# Side-chain replacements in a minibinder against a stress-response A/B barrel protein

The target was a stress-response A/B barrel domain-containing protein from leotiomyceta.

Target sequence: MAIYHVVLTLAVLFKLKPNVPQQSIDEMRAAGKAMLGVVPGLRSFEFGSPLASTAHRAQGFDLGLIAVLDTEADVLAYGPHPAHQAVNKIREAVAAETLAYDLEVPDVA

Starting binder sequence: GIDDLFDRVIENSSPADAEFLRFLREAYENSADNPEQREDILRVLAAMARHSPLSEAEKAEVLAGIEREKEAAREEIRRRQ

This is the structural model for those sequences.
């Protein structure tokens, strides 16, 4: 009998446009963090670049984020949420390519 | 001050952006003891100002004010380290 629940882990990777200033990257990170406490069901948000020692595996992606949400309904509401739309506007200004991969992950303590 | 900076950007933002900016203002008001959070909120405000239809002169004024507030937050962070 399965007695655990899953959460939704959204992994998004970016290849940057040429000559993106660090300021824009810092702003995108800050906007993503600002969704915490505003977007319903958003449990955590992490943003960073590839670990240098394994970056050769990154296939040219320069940045990534991990967002954890409680339920599928929260994921569906997350997309159009004003806070996420503001992040998306910044992303569109800086990212040449975006890859999104949403995972169902066991919710364990 | 900071309220004027928020007002100017909100008044010149789409309804969706304005709604998010009002949430950020509330977070800013509640973050007096968290300079890291204040700097992050100010970074977002700066980004929204850059993407707003404000004139270039108004953007320069708003961004300069935001940068002053960010400097204050960064100074507080360094003092704690």
């Amino acid at each position: 009998m399965a007695i655990y629940h899953v959460v939704l882990t959204l992994a998004v990777l970016f290849k940057l446009k040429p000559n993106v200033p660090q300021q824009s990257i810092d702003e995108m990170r800050a906007a993503g963090k600002a969704m915490l406490g505003v977007v319903p069901g958003l449990r955590s948000f992490e943003f960073g670049s590839p670990l240098a020692s394994t970056a050769h595996r990154a296939q040219g992606f320069d940045l990534g984020l991990i967002a954890v949400l409680d339920t599928e309904a929260d994921v569906l509401a997350y997309g159009p949420h004003p806070a996420h739309q503001a992040v998306n506007k910044i992303r569109e200004a800086v990212a040449a390519e975006t890859l999104a991969y949403d995972l169902e992950v066991p919710d364990v303590a | 001050g900071i309220d004027d900076l928020f007002d100017r950007v909100i008044e010149n933002s789409s309804p969706a952006d304005a709604e998010f900016l009002r949430f950020l203002r509330e977070a800013y008001e509640n973050s007096a003891d968290n300079p890291e959070q204040r700097e992050d909120i100010l970074r977002v405000l700066a980004a929204m100002a850059r993407h707003s239809p404000l004139s270039e002169a108004e953007k320069a004024e708003v961004l300069a004010g935001i940068e002053r507030e960010k400097e204050a937050a960064r100074e507080e962070i360094r003092r704690r380290q």

All structures and changes in binding described here were predicted by computer, and none was measured experimentally.

## Mutant 1: D17K and F23V

Both replacements fell in the binder's second helix, where Asp17 formed a salt bridge with target Lys89 and Phe23 rested against target Val38. The pair was predicted to be strongly deleterious, so the starting design remained the template. No reliable binding arrangement emerged. Placing a lysine opposite another lysine and shrinking a hydrophobic contact were both plausible causes, but their effects could not be separated.

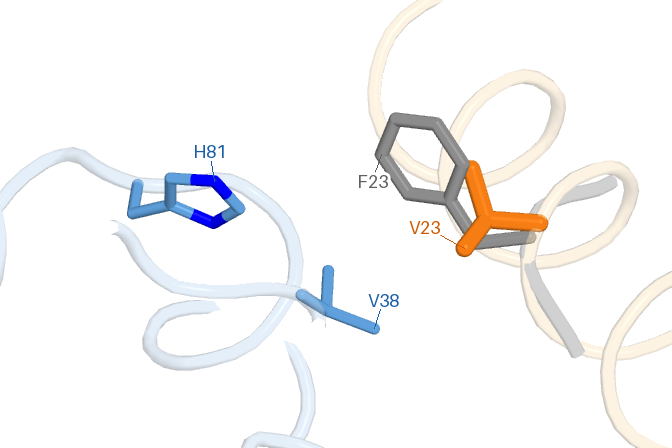
F23V laid onto the earlier design's pose, with the old side chain in gray, the new one in orange, and target Val38 and His81 in blue. These views use one predicted model apiece and draw its polar contacts as dashes; the description keeps to bonds found in a majority of the models.

## Mutant 2: F20I

Binder Phe20, also in helix 2, lay against target Pro82, Ala83 and Ala86. Isoleucine here was expected to enhance affinity, and this mutant became the template. Ile20 touched target Gln85 and Ala86, while binder Phe23 gained contacts with target His81, Pro82 and Ala83. In helix 3, binder Arg43, Val44 and Met48 lost their respective contacts with target Asp26, Ala30 and Ala86. The smaller side chain probably let the binder settle differently, bringing Phe23 onto the surface that Phe20 had covered.

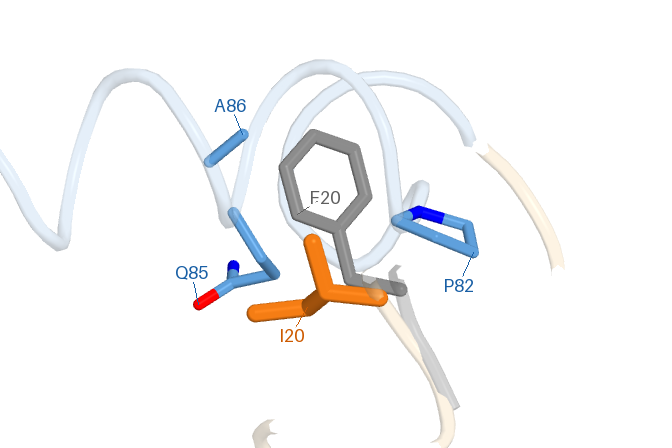
F20I near target Pro82, Gln85 and Ala86, with the old binder laid onto the new pose.

## Mutant 3: F23E

Glutamate replaced binder Phe23, whose ring now contacted target Val38, His81, Pro82 and Ala83. The change was expected to reduce affinity sharply and was dropped. The binder could no longer be placed with confidence, probably because this largely nonpolar patch offered little to repay the cost of stripping water from a carboxylate.

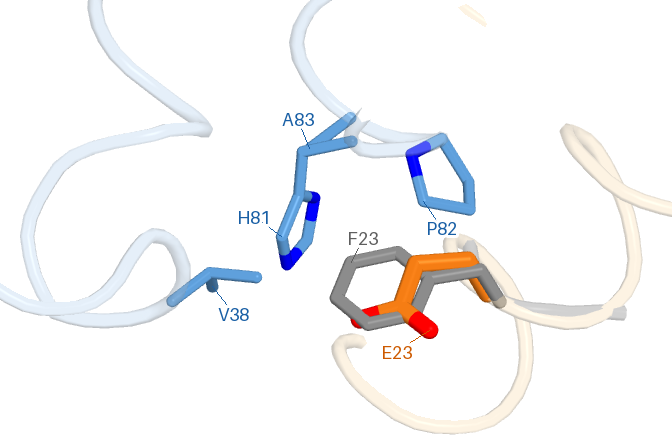
F23E beside target Val38, His81, Pro82 and Ala83.

## Mutant 4: D40N

In helix 3, binder Asp40 touched target Ala30 and Lys33 and formed a salt bridge with the lysine. Its neutral amide counterpart was predicted to be beneficial, and D40N joined F20I in the template. Asn40 gave up the salt bridge and sat against target Ala30 and Ala34. Binder Gln37 also reached Ala34 and hydrogen bonded to its backbone. An uncharged polar group may have suited this alanine-rich surface better, and exposed salt bridges often contribute little because water competes for both partners.

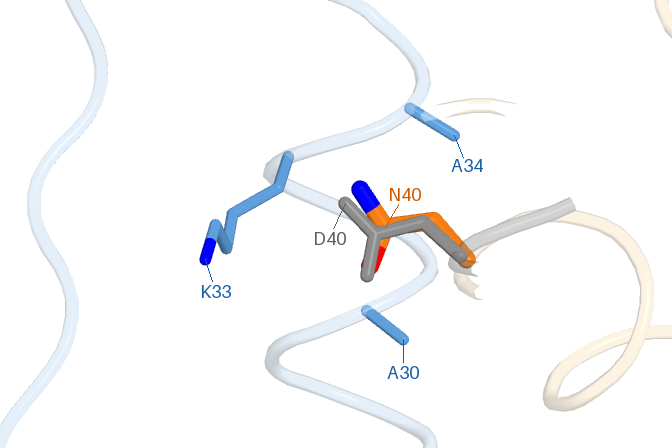
D40N with target Ala30, Lys33 and Ala34.

## Mutant 5: R43E and A47I

Binder Arg43 lay on target Ala30, and one helical turn along, binder Ala47 met target Glu27 and Ile90. Replacing both was expected to reduce affinity, and neither change was kept. Glu43 only grazed Ala30, while Ile47 touched Glu27 but not Ile90. Binder Gln37 also shifted from target Ala34 toward Gly37 and Val38. Either extra negative charge near the target's Asp26 and Glu27 or extra bulk at position 47 could have displaced the helix.

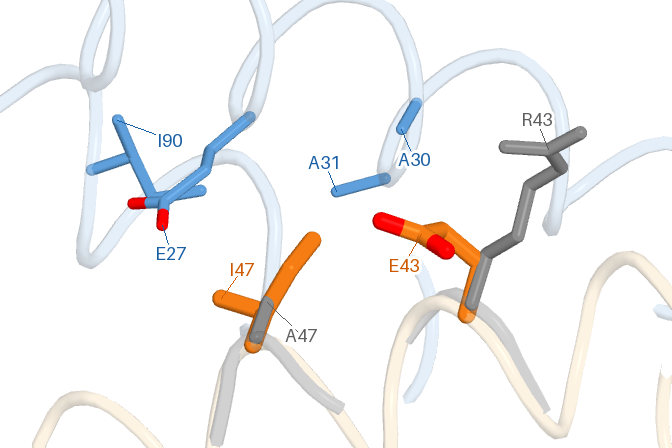
A47I and R43E near target Glu27, Ala30, Ala31 and Ile90, with the old binder laid onto the new pose.

## Mutant 6: I20F

This replacement restored the starting phenylalanine in place of binder Ile20, which touched target Gln85 and Ala86. With Asn40 present, the reversal was predicted to be highly deleterious, and isoleucine stayed. The complex was too uncertain for contacts to be read, but the result agreed with the idea that a ring at position 20 obstructed the fit that isoleucine allowed.

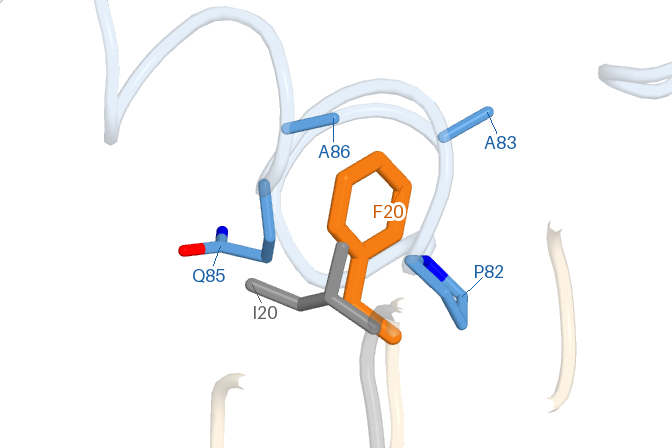
I20F laid onto the earlier design's pose, beside target Pro82, Ala83, Gln85 and Ala86.

## Mutant 7: R50N

Binder Arg50, in helix 3, leaned on target Gln23 and formed a salt bridge with target Glu27. Asparagine was predicted to be neutral, which left the template unchanged. Asn50 made no consistent contact with the target, suggesting that the arginine's interactions had added little.

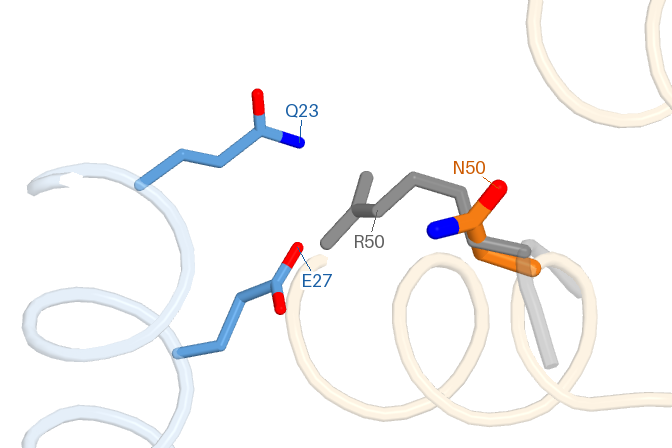
R50N alongside target Gln23 and Glu27.

## Mutant 8: Q37I

Isoleucine replaced binder Gln37, the helix 3 residue that touched target Ala34 and hydrogen bonded to its backbone. This mutant was expected to reduce affinity greatly and was set aside. Ile37 merely brushed target Leu36, Gly37 and Val38, and binder Phe23 lost contact with target Ala83. A hydrocarbon side chain cannot form a hydrogen bond, so losing the link to Ala34 was the likely cause.

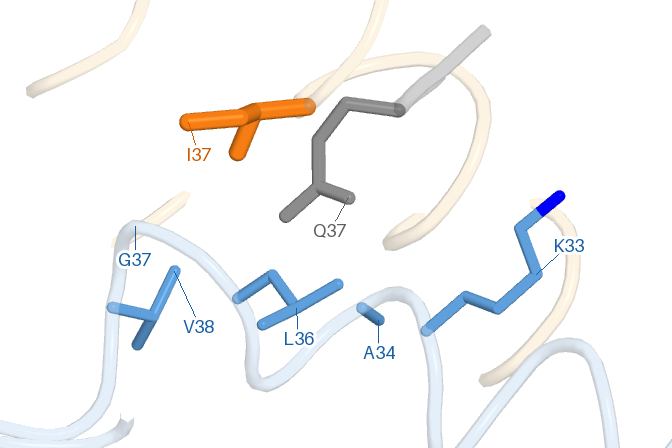
Q37I among target Lys33, Ala34, Leu36, Gly37 and Val38.

## Mutant 9: N40I and R50T

Two beta-branched residues replaced binder Asn40, which sat on target Ala30 and Ala34, and binder Arg50, which reached target Gln23 and Glu27. Together they were predicted to be severely deleterious, and the template was retained. The prediction gave no dependable bound structure. The earlier tolerance of R50N cast suspicion on N40I, although neither replacement was tested alone.

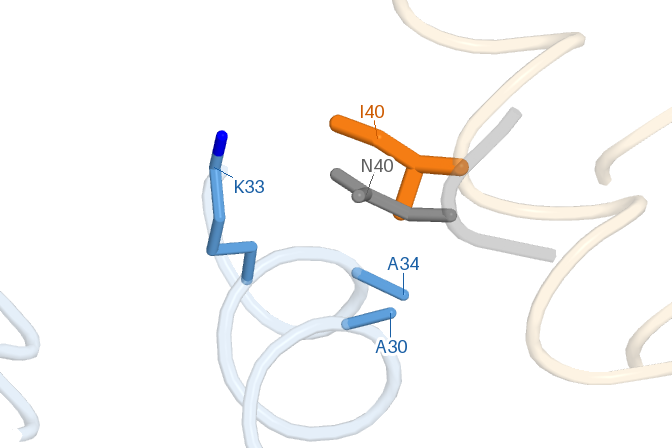
N40I next to target Ala30, Lys33 and Ala34.

## Mutant 10: R50E

This replacement reversed the charge of binder Arg50, the neighbor of target Gln23 and salt-bridge partner of target Glu27. Affinity was expected to stay about the same, and arginine was kept. Like asparagine before it, Glu50 had no lasting contact with the target. It could presumably turn toward solvent and avoid repulsion from Glu27.

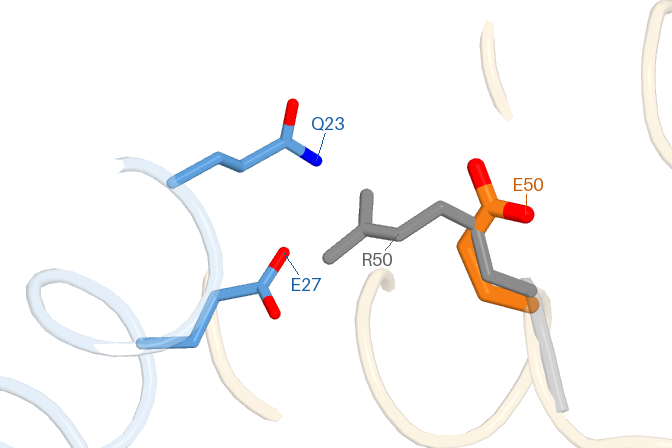
R50E with target Gln23 and Glu27.

## Mutant 11: I41M

Binder Ile41, in helix 3, made only glancing contact with target Ala34. The longer, more flexible methionine was predicted to be neutral and was not adopted. Met41 skimmed target Ala34 and Val38. Elsewhere, binder Gln37 gained hydrogen bonds to the backbone of target Lys33 and Leu36, and binder Met48 reached target Lys89. These added contacts did not explain the unchanged outcome.

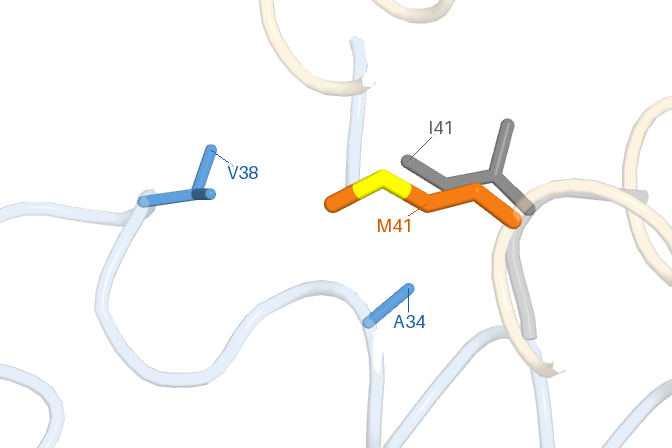
I41M near target Ala34 and Val38.

## Mutant 12: N40A

Binder Asn40, lying against target Ala30 and Ala34, was trimmed to alanine. A large reduction in affinity was expected, so asparagine remained. Ala40 touched the same two residues, and the contacts alone therefore gave no explanation. Taken with the aspartate and isoleucine variants, the result suggested that this position needed a side chain of moderate size that was polar but uncharged.

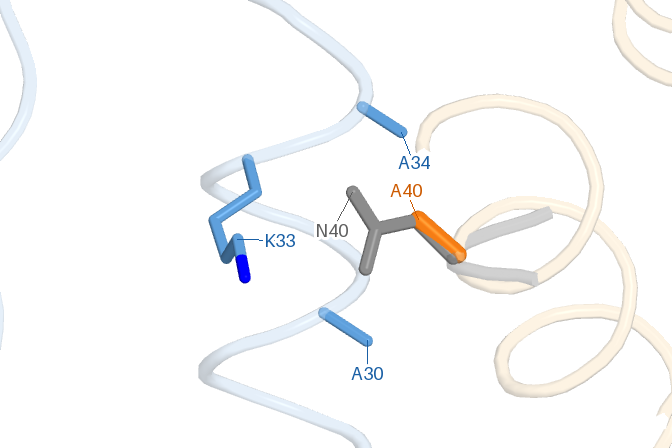
N40A beside target Ala30, Lys33 and Ala34.

## Mutant 13: A47D

Aspartate replaced binder Ala47, whose methyl group lay against target Glu27 and Ile90. The mutant was predicted to be strongly deleterious and was discarded. Asp47 lost Ile90 and held its negative charge close to that of Glu27, while binder Met48 gained a contact with target Lys89. Repulsion probably compounded the difficulty of fitting a larger residue into a close approach between helices.

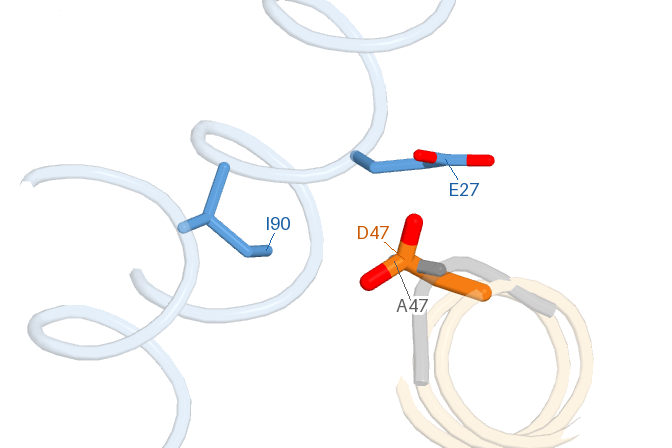
A47D with target Glu27 and Ile90.

## Mutant 14: A47L

The same binder alanine, in contact with target Glu27 and Ile90, was next changed to leucine. This too was expected to reduce affinity substantially, and Ala47 stayed in the template. No trustworthy placement of the binder was found. Since leucine carries no charge, limited room was the simplest explanation that also covered aspartate and the earlier double mutant containing Ile47.

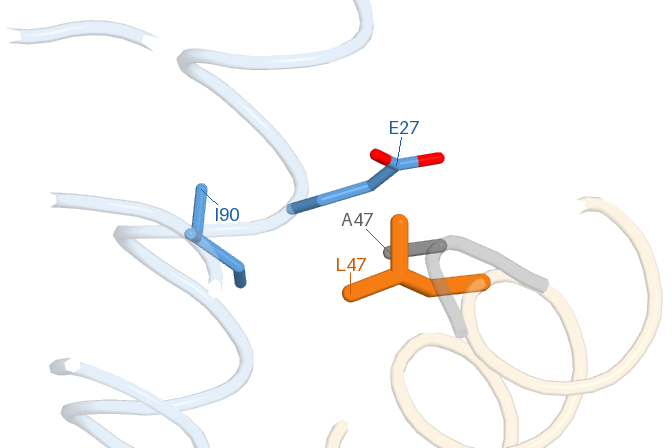
A47L alongside target Glu27 and Ile90.

## Mutant 15: Q37K

Lysine took the place of binder Gln37, which rested on target Ala34 and hydrogen bonded to its backbone. The replacement was predicted to be highly deleterious and was not carried forward. Lys37 bonded to the backbone of target Leu36 instead. Both lysine and isoleucine had lost Ala34, suggesting that glutamine's particular fit there mattered more than simply having a hydrogen bond nearby.

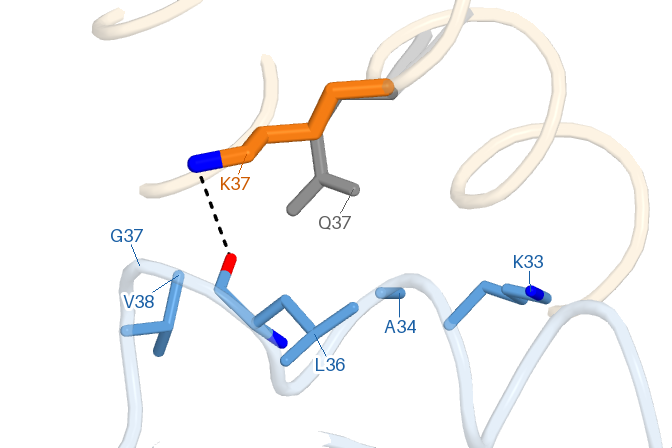
Q37K near target Lys33, Ala34, Leu36, Gly37 and Val38.

## Mutant 16: A27V and R43Y

Binder Ala27, in helix 2, had no stable target contact, while binder Arg43, in helix 3, touched only target Ala30. The two replacements together were expected to enhance affinity, and both entered the template. Val27 reached target Val38, and Tyr43 spread across target Asp26, Glu27 and Ala30. Binder Met48 picked up target Lys89, while binder Phe23 lost target Ala83. Valine may have filled a gap beside the target's loop and tyrosine covered more of its helix, but neither could be credited separately.

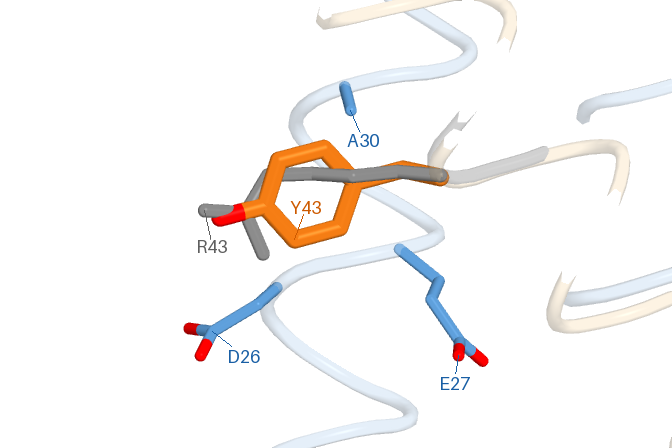
R43Y with target Asp26, Glu27 and Ala30.

## Mutant 17: A46L

Leucine replaced binder Ala46, a helix 3 residue that scarcely reached target Glu27. The predicted effect was neutral, and the template kept its alanine. Leu46 made only light contact with target Gln23 and Glu27. Unlike neighboring position 47, this site seemed to lie at the rim, with room for bulk but little surface to bury.

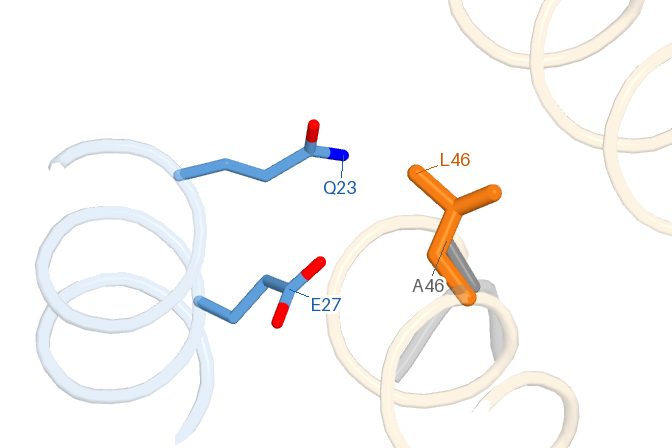
A46L beside target Gln23 and Glu27.

## Mutant 18: I20F

Phenylalanine again replaced binder Ile20, still against target Gln85 and Ala86, now with Val27 and Tyr43 present. It was expected to reduce affinity steeply, and Ile20 was retained. This time the contacts could be read: Phe20 lay on target Pro82 and Ala83, and binder Asp17 lost its close packing against target Lys89. The ring apparently could not occupy isoleucine's site and disturbed the seating of helix 2.

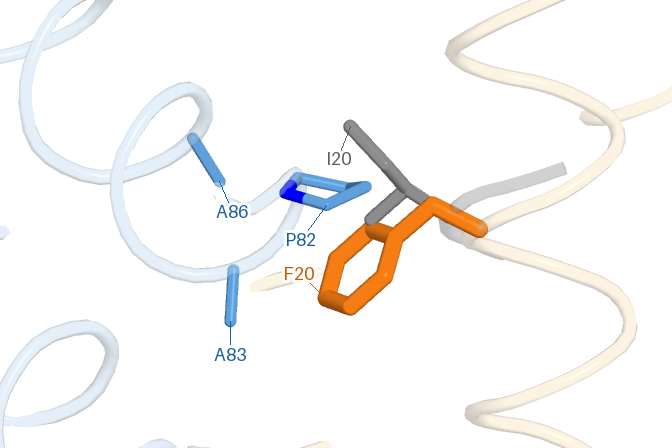
I20F near target Pro82, Ala83 and Ala86, with the old binder laid onto the new pose.

## Mutant 19: V27F

Binder Val27, which touched target Val38, was enlarged to phenylalanine. The change was predicted to be deleterious, so valine stayed. Phe27 contacted target Ala34 as well as Val38. Binder Ile20 and Phe23 gained target Lys89 and Ala83, respectively, and binder Gln37 added a hydrogen bond to the backbone of target Leu36. These gains did not account for the outcome, though the ring may have crowded the area around Ala34.

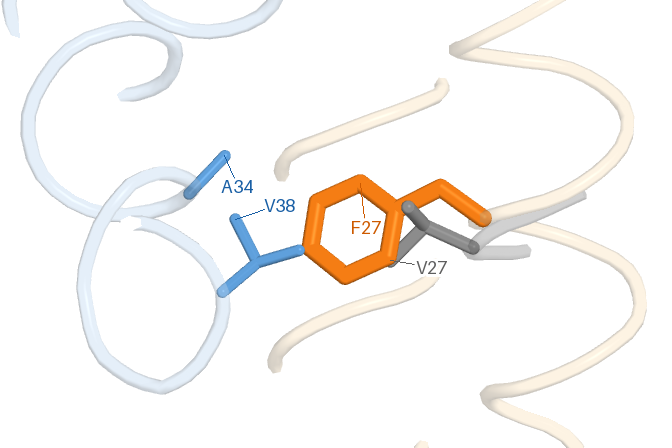
V27F with target Ala34 and Val38.

## The best design and what the predictions favored

Mutant 16 ranked highest, carrying F20I, A27V, D40N and R43Y. Its interface was modelled with confidence, and the four replacements together were expected to enhance affinity greatly over the starting design.

Final binder sequence: GIDDLFDRVIENSSPADAEILRFLREVYENSADNPEQRENILYVLAAMARHSPLSEAEKAEVLAGIEREKEAAREEIRRRQ

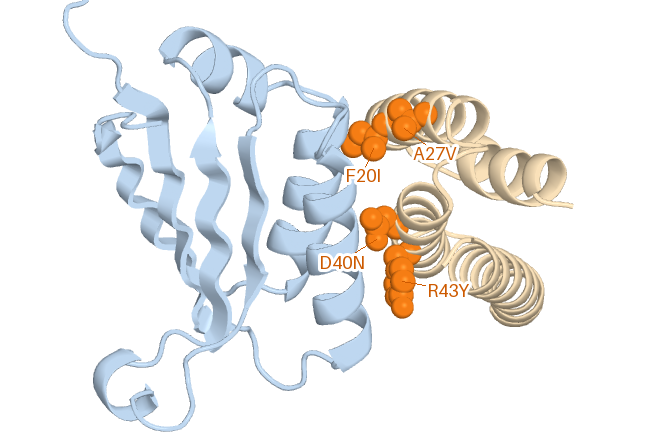
The whole final complex, with the target in pale blue, the binder in pale orange and the side chains that differ from the start as orange spheres.

On binder helix 2, the predictions favored hydrophobic residues matched in size to the target's surface: isoleucine at 20 against Gln85 and Ala86, phenylalanine at 23 against Val38, His81 and Pro82, and valine at 27 against Val38. Binder Asp17 formed a salt bridge with target Lys89, which binder Met48 and His51 also touched, but the individual contributions of these three were not tested.

On helix 3, they favored neutral amides facing target Ala30 and Ala34, with Asn40 touching both and Gln37 bonding to the Ala34 backbone. Position 47 did best as a small alanine against target Glu27 and Ile90. Tyrosine at 43, over target Asp26, Glu27 and Ala30, was favored in combination with Val27. Binder positions 41, 46 and 50 tolerated the single replacements tried, without predicted gain.

The choices to avoid, according to the predictions, were phenylalanine at binder position 20 or 27, an acid at 23, isoleucine or lysine at 37, alanine at 40, and added bulk or negative charge at 47. Overall, this target appeared to reward close shape matching and well-placed neutral polar groups more than salt bridges to its Glu27 or Lys33.